The target is a DUF4280 domain-containing protein from Flavobacteriales.

Target sequence: MPQKITDTAQLSCNQGTTPSNLSVTSQNFSTAEGKYIATEQDKQANTNIKPFGQCKLKPTSGGYLPCIPAPTVWQKTTEKDTINNYKILTEDSFCMCGTGGKIEVADKGHGEKHEIKQ

Starting minibinder sequence: QKNKVADFMKNEEDMMLFVDHLIEVGILDPEDLTEERLNEAVSYFKIWAEQNGGEDFDEEEFRRAFREAYPEFIRRRAQQ

Modelled complex:
């Protein structure tokens, strides 16, 4: 069963050269293990979804262009649970980039910090 | 010192590829270069530069070069 994801969740793009961390700004009161739970509104380039290094779909003379995230809407969000009427992101959630990449969750952002939920 | 960021900024063809990509994704408009759109383009490049060891990225130099290249790119697109 896919878990909800939070601030600091690791995202990856299948065309990117590096992963990046999600920043949650859509709400600041609902948490999992002390981190804000991500919603479908956490989809703004740079604010929420940060560049994935370089984009392998955009070759240059010496490498690739910088990643410029062009996120669309989050898909595979929750069906029941909402925060402020926004659906919640899970480990199965993904977001297509307008350039052609797929942005997925590599790590849910909470978990092994031992005593965090205390 | 030489780095990937300085080399990119000197390469006219790579800079034009960057401009074309920004138009493709909707950050830039070939009809108009507003301050807001320019600032957004600069912010993306700055973030890339920081991730590639370029904390000494000269934002004003990049802004100037980008502004200089933009009219030529648009002229070429209009002629093709």
């Amino acid at each position: 069963m896919p878990q909800k994801i939070t601030d600091t969740a690791q995202l990856s793009c299948n065309q990117g050269t590096t992963p990046s961390n999600l920043s949650v700004t859509s709400q600041n009161f609902s948490t999992a293990e002390g981190k804000y739970i991500a919603t479908e509104q956490d989809k703004q380039a740079n604010t929420n979804i940060k560049p994935f290094g370089q984009c392998k779909l955009k070759p240059t003379s010496g490498g690739y262009l910088p990643c410029i995230p062009a996120p669309t809407v989050w898909q595979k969000t929750t069906e029941k649970d909402t925060i402020n009427n926004y659906k919640i992101l899970t480990e199965d959630s993904f977001c297509m980039c307008g350039t052609g990449g797929k942005i997925e969750v590599a790590d849910k952002g909470h978990g092994e910090k031992h005593e965090i939920k205390q | 010192q030489k780095n990937k960021v300085a080399d990119f900024m000197k390469n006219e063809e790579d800079m034009m590829l960057f401009v074309d990509h920004l138009i493709e994704v909707g950050i830039l408009d070939p009809e108009d270069l507003t301050e807001e759109r320019l600032n957004e383009a600069v912010s993306y490049f700055k973030i890339w530069a920081e991730q590639n060891g370029g904390e000494d990225f000269d934002e004003e130099e990049f802004r100037r070069a980008f502004r200089e290249a933009y009219p030529e790119f648009i002229r070429r697109r209009a002629q093709q």

All structures and effects described here come from computational prediction rather than measurement, and real binding may differ.

The first mutant combines N11->H in a binder loop with S43->G and W48->R in helix 3. Our calculations indicate that the set is neutral toward complex formation, so the starting design remains the template. H11 loses the hydrogen bond to target S61, and G43 gives up a marginal contact with target N46. R48 still lies against target P66 but no longer against Q54. New packing by binder F18, V25 and I27 on target L65 and I68 may offset these losses.

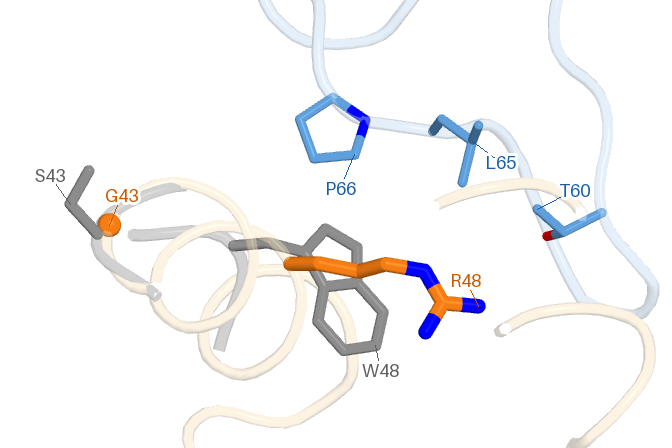
W48->R and S43->G with target T60, L65 and P66, the old binder laid onto the new pose; old side chains are gray, new ones orange and target residues blue. Each close-up shows one of several predicted models, with close polar atoms joined by dashes; the text goes by what most predictions agree on, which may be fewer bonds.

After D14->Q and E24->Y in helix 2 and I47->W and Q51->M in helix 3, the binder is predicted to hold the target far more loosely than the template does. In the template, D14 hydrogen bonds to target S61, E24 forms a salt bridge with target K58, and I47 rests on target P51. The mutant cannot be placed reliably on the target. Lost polar pairings and crowding by the tryptophan are plausible causes, but they cannot be separated.

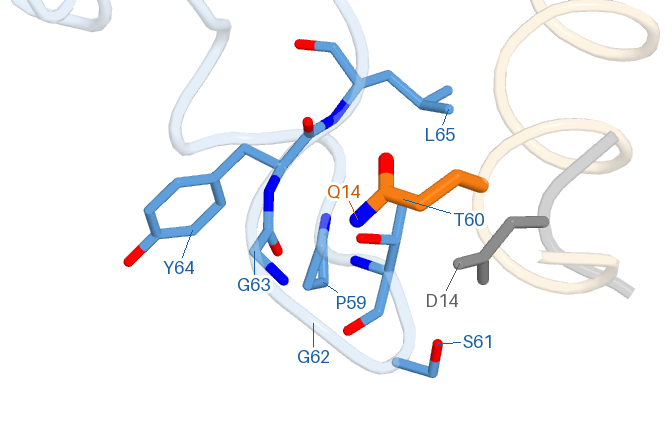
D14->Q beside target residues P59 to L65, with the mutant laid onto the earlier design's pose.

The mutant with K4->H in helix 1, N11->T in the following loop and L22->I in helix 2 is modelled as about equivalent to the template, and is not kept. Binder position 4 grazes target Q54 either way, T11 loses the hydrogen bond to target S61, and I22 draws back from target I68. Two mutants have now given up the bond from binder N11 at no net cost, which suggests that it is dispensable.

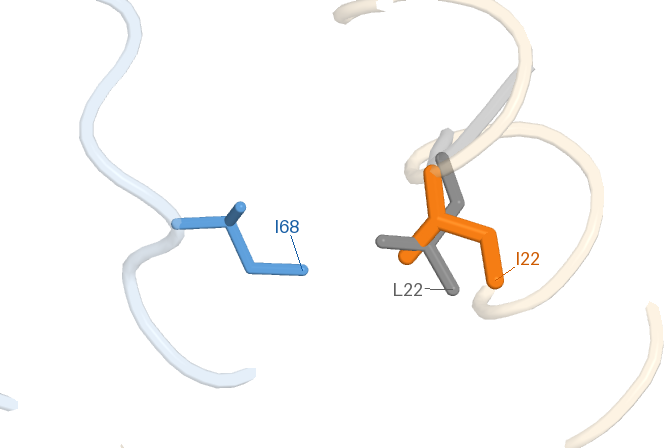
L22->I next to target I68.

The binder bearing H21->S in helix 2 is predicted to underperform the template. The histidine fills a site lined by target K58, L65, I68 and T99, whereas serine only skims the first three. Binder Y44 gains a hydrogen bond to target N46, but this and other gains do not compensate. Serine is probably too small to cover this largely nonpolar patch.

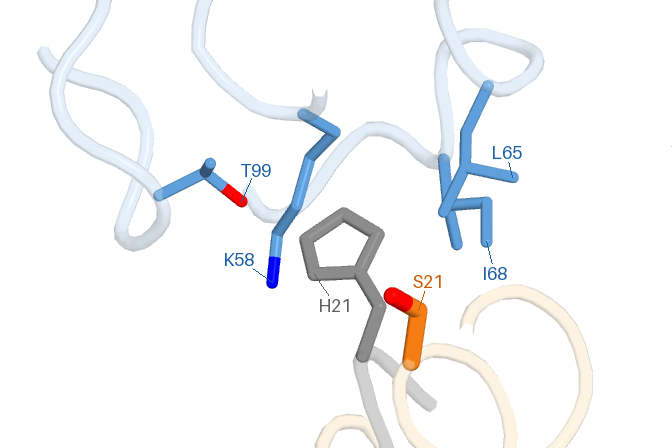
H21->S among target K58, L65, I68 and T99.

Our calculations indicate that H21->Q, together with D32->P in a loop and I47->A in helix 3, favors complex formation. Q21 keeps the packing against target K58, L65 and I68, and its amide adds hydrogen bonds to K58 and T99. The small A47 sits against target N46 and P51, while neighboring binder W48 trades its contact with target Q54 for P51 and a hydrogen bond to the G53 backbone. Binder P32 lies off the interface. Either contact site could account for the gain, and all three replacements pass into the new template.

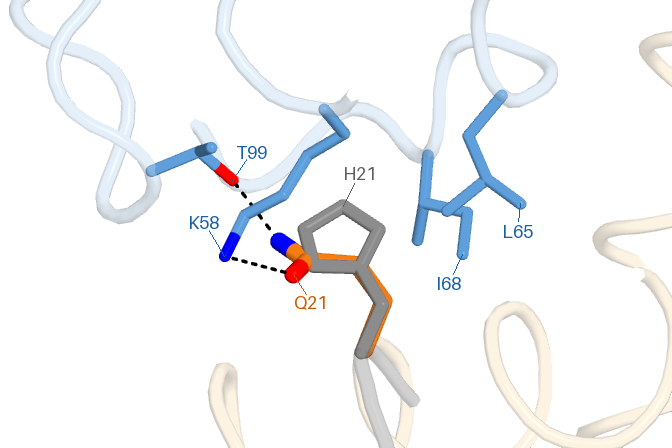
H21->Q among target K58, L65, I68 and T99.

After Q21->T, the binder is expected to hold the target about as tightly as the template does, and Q21 stays. Threonine loses both hydrogen bonds but still packs against target K58, L65 and I68, and binder L17 and F18 pick up contacts with target L65. Set beside the serine result, this suggests that covering the patch matters more at position 21 than hydrogen bonding to it.

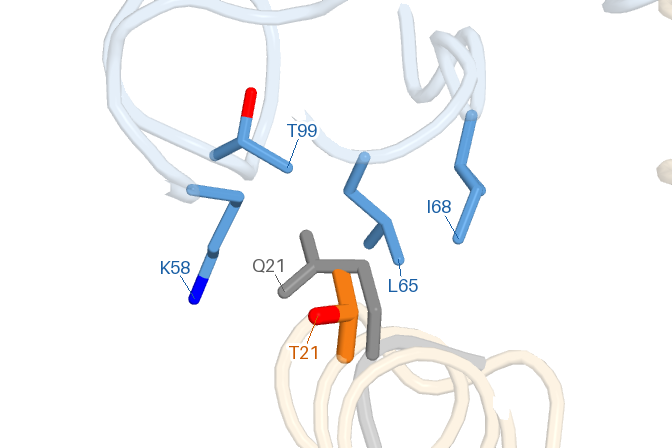
Q21->T with target K58, L65, I68 and T99.

The mutant carrying F18->M in helix 2 and S43->D, Y44->F and Q51->R in helix 3 is computed to be a much weaker binder than the template. No trustworthy complex emerges, so only the old contacts offer clues. Binder F18 lies on target I68, binder Y44 spans target A45, N46, I68 and P69, and binder Q51 meets target P51. Removing the tyrosine hydroxyl or placing new charges near this uncharged surface could be responsible.

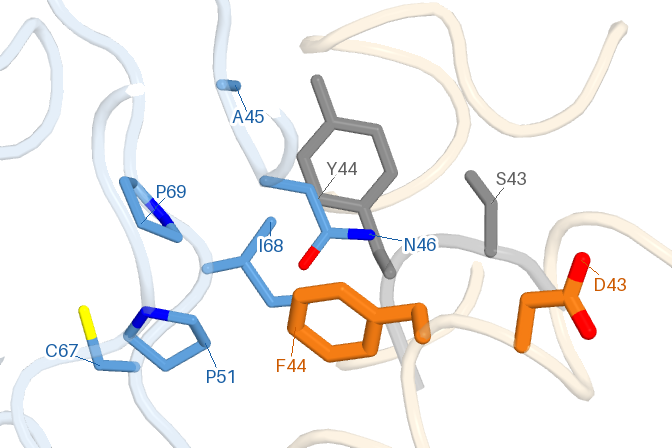
Y44->F and S43->D near target A45, N46, P51, I68 and P69.

The binder bearing Y44->L, A47->I and Q51->M, all in helix 3, falls far below the template in the predictions, again with no dependable binding arrangement. The original side chains cover the target surface around N46, P51 and I68. Isoleucine at position 47 is compatible with binding in the modelled starting design, so suspicion falls more on the loss of the broad ring of Y44 or the amide of Q51.

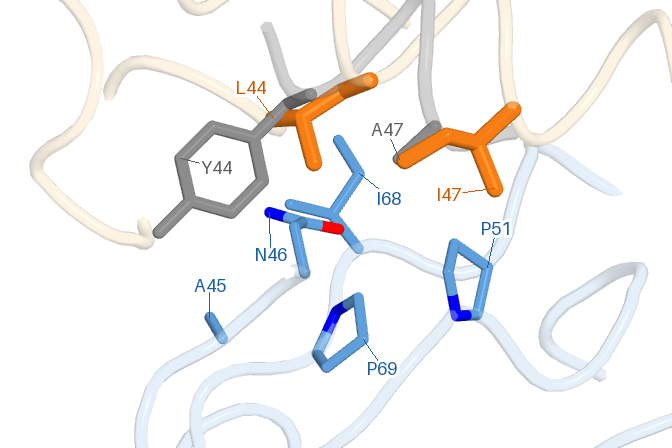
Y44->L and A47->I near target A45, N46, P51, I68 and P69.

Our calculations indicate that D14->L, F18->R and E24->Y in helix 2, with S43->D in helix 3, strongly disfavor complex formation. In the template, D14 touches target T60, F18 covers target I68, and E24 pairs with target K58. The mutant's position on the target is uncertain. Its chemistry looks mismatched, since it puts a charge opposite a hydrophobic residue and removes two acids that face polar partners, but no single replacement can be blamed.

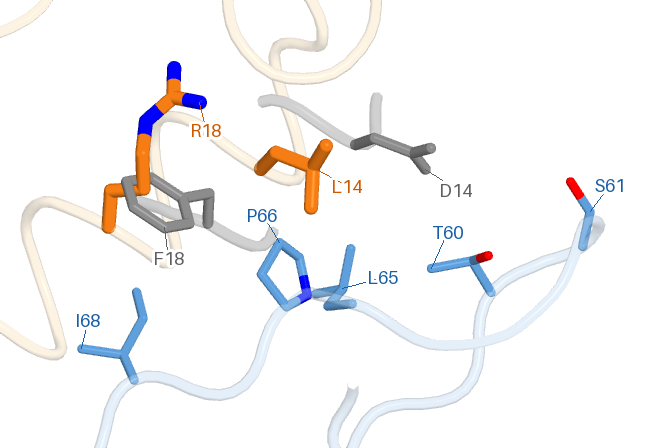
D14->L and F18->R with target T60, S61, L65, P66 and I68.

After E12->F at the start of helix 2, the binder is predicted to hold the target more tightly than the template does, and this mutant becomes the template. Neither side chain makes a lasting contact with the target, and the only change noted elsewhere is that binder Y44 leaves target P69. The contacts do not explain the improvement.

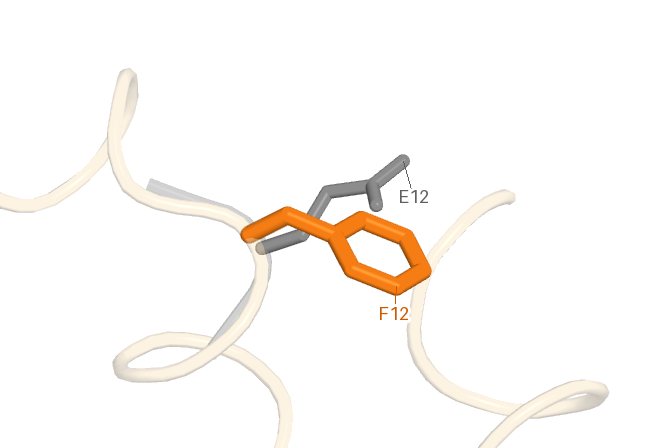
E12->F, with no target residue close enough to be drawn.

The mutant with V19->A in helix 2, N52->Q in helix 3, and D29->T and D58->S in loops is modelled as a stronger binder than the template. All four replacements are carried forward. Only the longer Q52 reaches the target, brushing G53 and Q54, which is too little to explain the result with confidence. Like E12->F, the set removes negative charge away from the interface, although that effect is not isolated here.

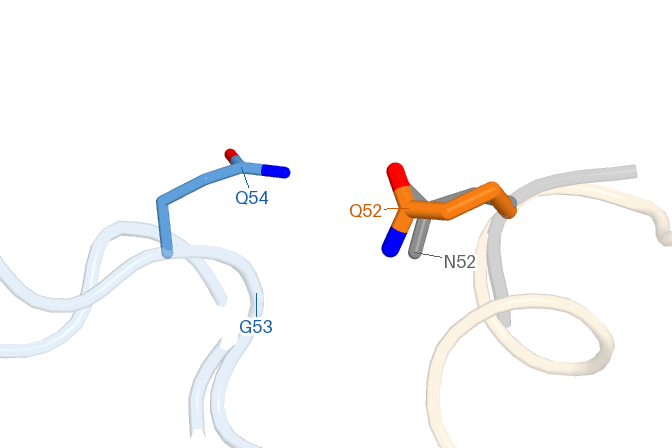
N52->Q near target G53 and Q54.

The binder bearing F8->W in helix 1, N11->D in the loop and F18->V in helix 2 is predicted to underperform the template by a wide margin. W8 keeps the contacts with target L65 and P66, but D11 loses the hydrogen bond to target S61, and the short V18 retains target L65 while losing I68. The salt bridge from binder E24 to target K58 also disappears. Enlarging one hydrophobic side chain while shrinking another may shift how helix 2 sits.

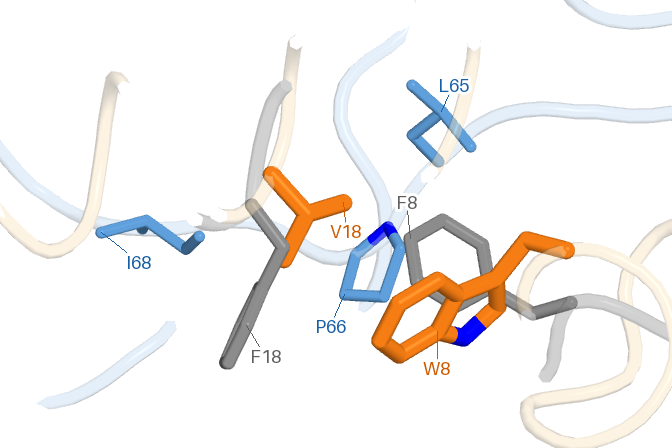
F8->W and F18->V with target L65, P66 and I68, the old binder laid onto the new pose.

Our calculations indicate that D14->T alone, in helix 2, disfavors complex formation. The aspartate rests against target T60 and hydrogen bonds to both the backbone and the side chain of target S61. Threonine does none of this and only grazes target L65. Further along the helix, binder Q21 exchanges its bonds to target K58 and T99 for one to the P66 backbone. A short carboxylate that accepts hydrogen bonds from this target loop appears to anchor the helix.

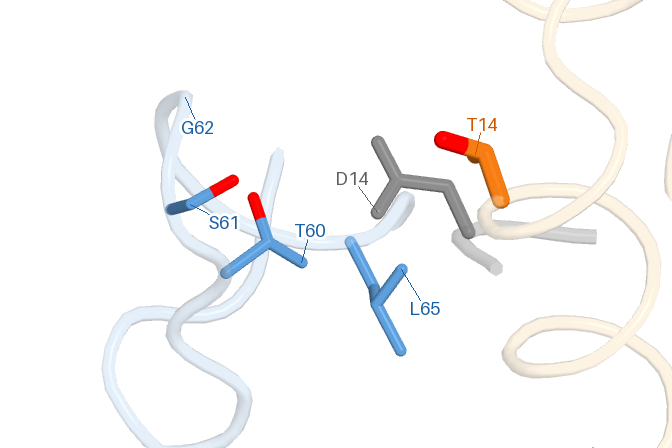
D14->T beside target T60, S61, G62 and L65.

After L22->I in helix 2 and S43->T and Q51->I in helix 3, the binder is expected to hold the target far more loosely than the template does. Binder Q51 hydrogen bonds to the backbone of target P51 and G53, whereas isoleucine can only pack, here against target K50 and P51. I22 loses target I68, T43 stays marginal, and binder Q21 loses its bonds to target K58 and T99. Since L22->I is tolerated in an earlier mutant, the missing amide at position 51 is the likeliest cause, though it is not tested alone.

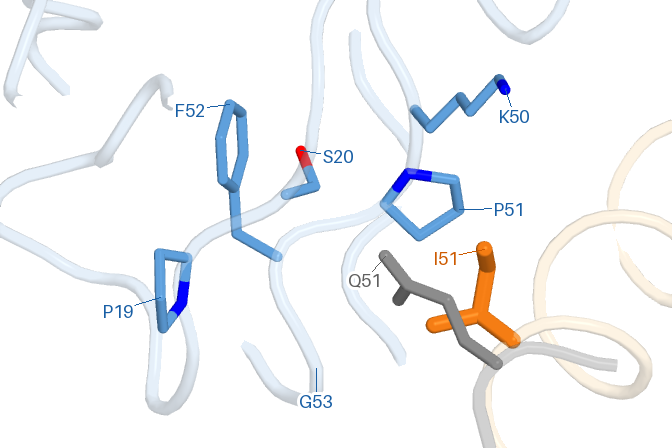
Q51->I near target K50, P51, F52 and G53.

The mutant with D14->N and L17->K in helix 2 and Q52->R in helix 3 is computed to be a weaker binder than the template. N14 and K17 each hydrogen bond to target T60, and K17 also lies along target L65, while R52 scarcely reaches target Q54. However, position 14 no longer bonds to target S61, and binder Q21 comes away from target K58 and T99. The new bonds seem a poor exchange, consistent with a preference for aspartate at position 14.

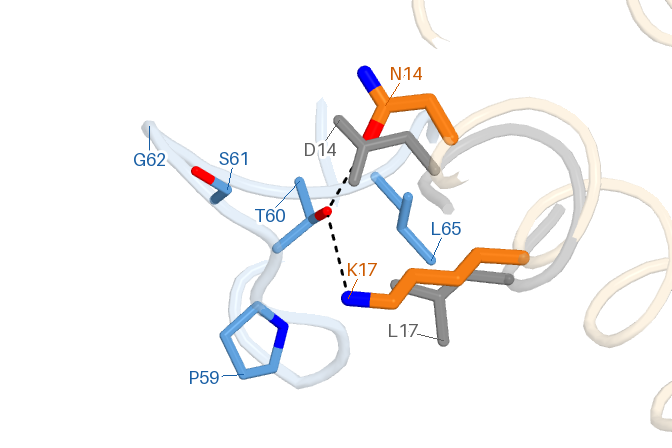
L17->K and D14->N with target P59, T60, S61, G62 and L65.

The binder bearing F18->L in helix 2 is predicted to perform like the template, which keeps F18. Leucine gives up target L65 but stays on I68, so an aromatic ring does not appear essential. The valine in the F18->V mutant does the opposite, hinting that reaching target I68 is what counts, although that mutant carries other replacements too.

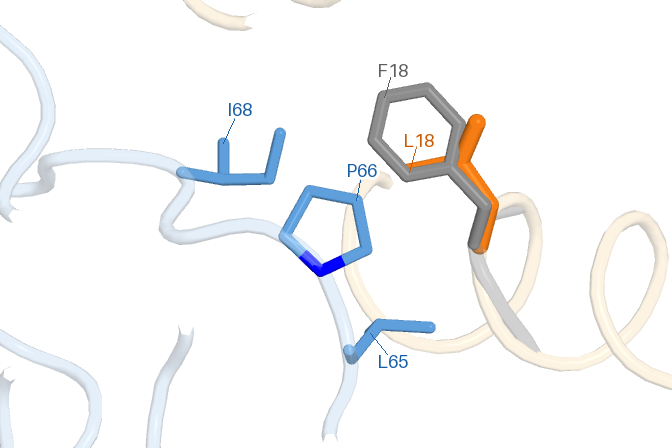
F18->L with target L65, P66 and I68.

Our calculations indicate that K10->E in helix 1, F12->P and V25->L in helix 2, and E55->G in a loop together disfavor complex formation. Of these positions, only 25 contacts the target, and leucine adds target I68 to the existing contact with A70. Meanwhile binder D14 loses its packing on target T60, and binder Q21 separates from target K58. The larger leucine may displace the helix, or the cost may lie in losing the beneficial F12.

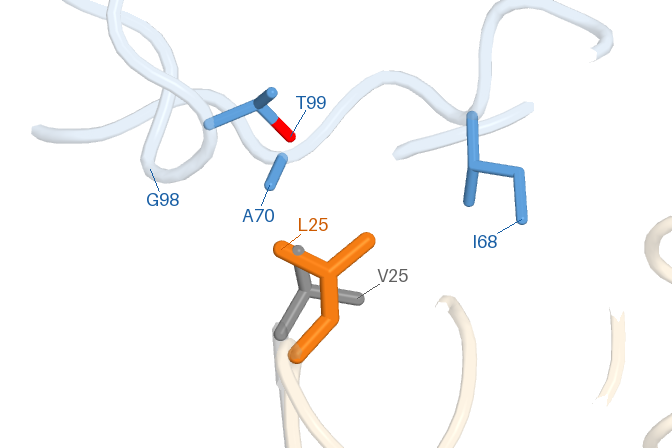
V25->L near target I68, A70, G98 and T99.

After F8->Y, D14->L and Q51->H, one in each of the first three helices, the binder is predicted to hold the target more loosely than the template does. Y8 keeps target P66 but loses L65. L14 cannot hydrogen bond to target S61, and H51 rests on target P51 without the backbone bonds that glutamine makes. New contacts from binder K2 and N3 to target Q54 and T60 apparently fail to make up for these lost polar anchors.

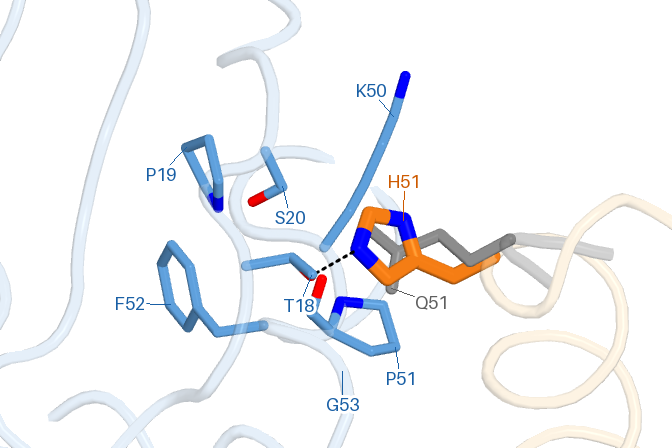
Q51->H near target K50, P51, F52 and G53.

The best design overall is the template that carries E12->F, V19->A, H21->Q, D29->T, D32->P, I47->A, N52->Q and D58->S. It is predicted to bind far better than the starting design, and its interface is modelled with confidence.

Final sequence: QKNKVADFMKNFEDMMLFADQLIEVGILTPEPLTEERLNEAVSYFKAWAEQQGGEDFSEEEFRRAFREAYPEFIRRRAQQ

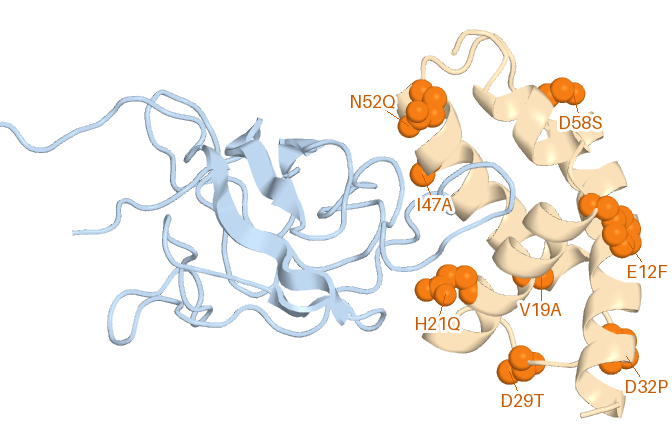
The whole final complex, with the target pale blue, the binder pale orange and the side chains that differ from the start as orange spheres.

For this target, the predictions favor a binder that covers the hydrophobic loop residues L65, P66 and I68 and makes polar contacts on either side. Binder F8, F18, L22, Y44 and W48 supply the cover, with leucine serving about as well at position 18. Position 21 needs enough bulk to pack against target K58, L65 and I68, which glutamine and threonine provide and serine does not.

On one side, the predictions favor aspartate at binder position 14, bonded to target S61, and the best design also keeps E24 paired with target K58. On the other, they favor designs with a small A47 and with W48 and Q51 bonded to the target backbone around P51 and G53. The evidence for D14 includes a single replacement, whereas that for E24, Y44, A47 and Q51 comes only from combinations, and W48 is replaced in one neutral mutant.

The changes to avoid, on these predictions, are stripping the polar groups from binder positions 14, 24 and 51, replacing Y44, and putting a short or charged residue at position 18. Binder N11 appears more forgiving. Positions off the interface also deserve attention, since F12 improves predicted binding without any steady contact with the target.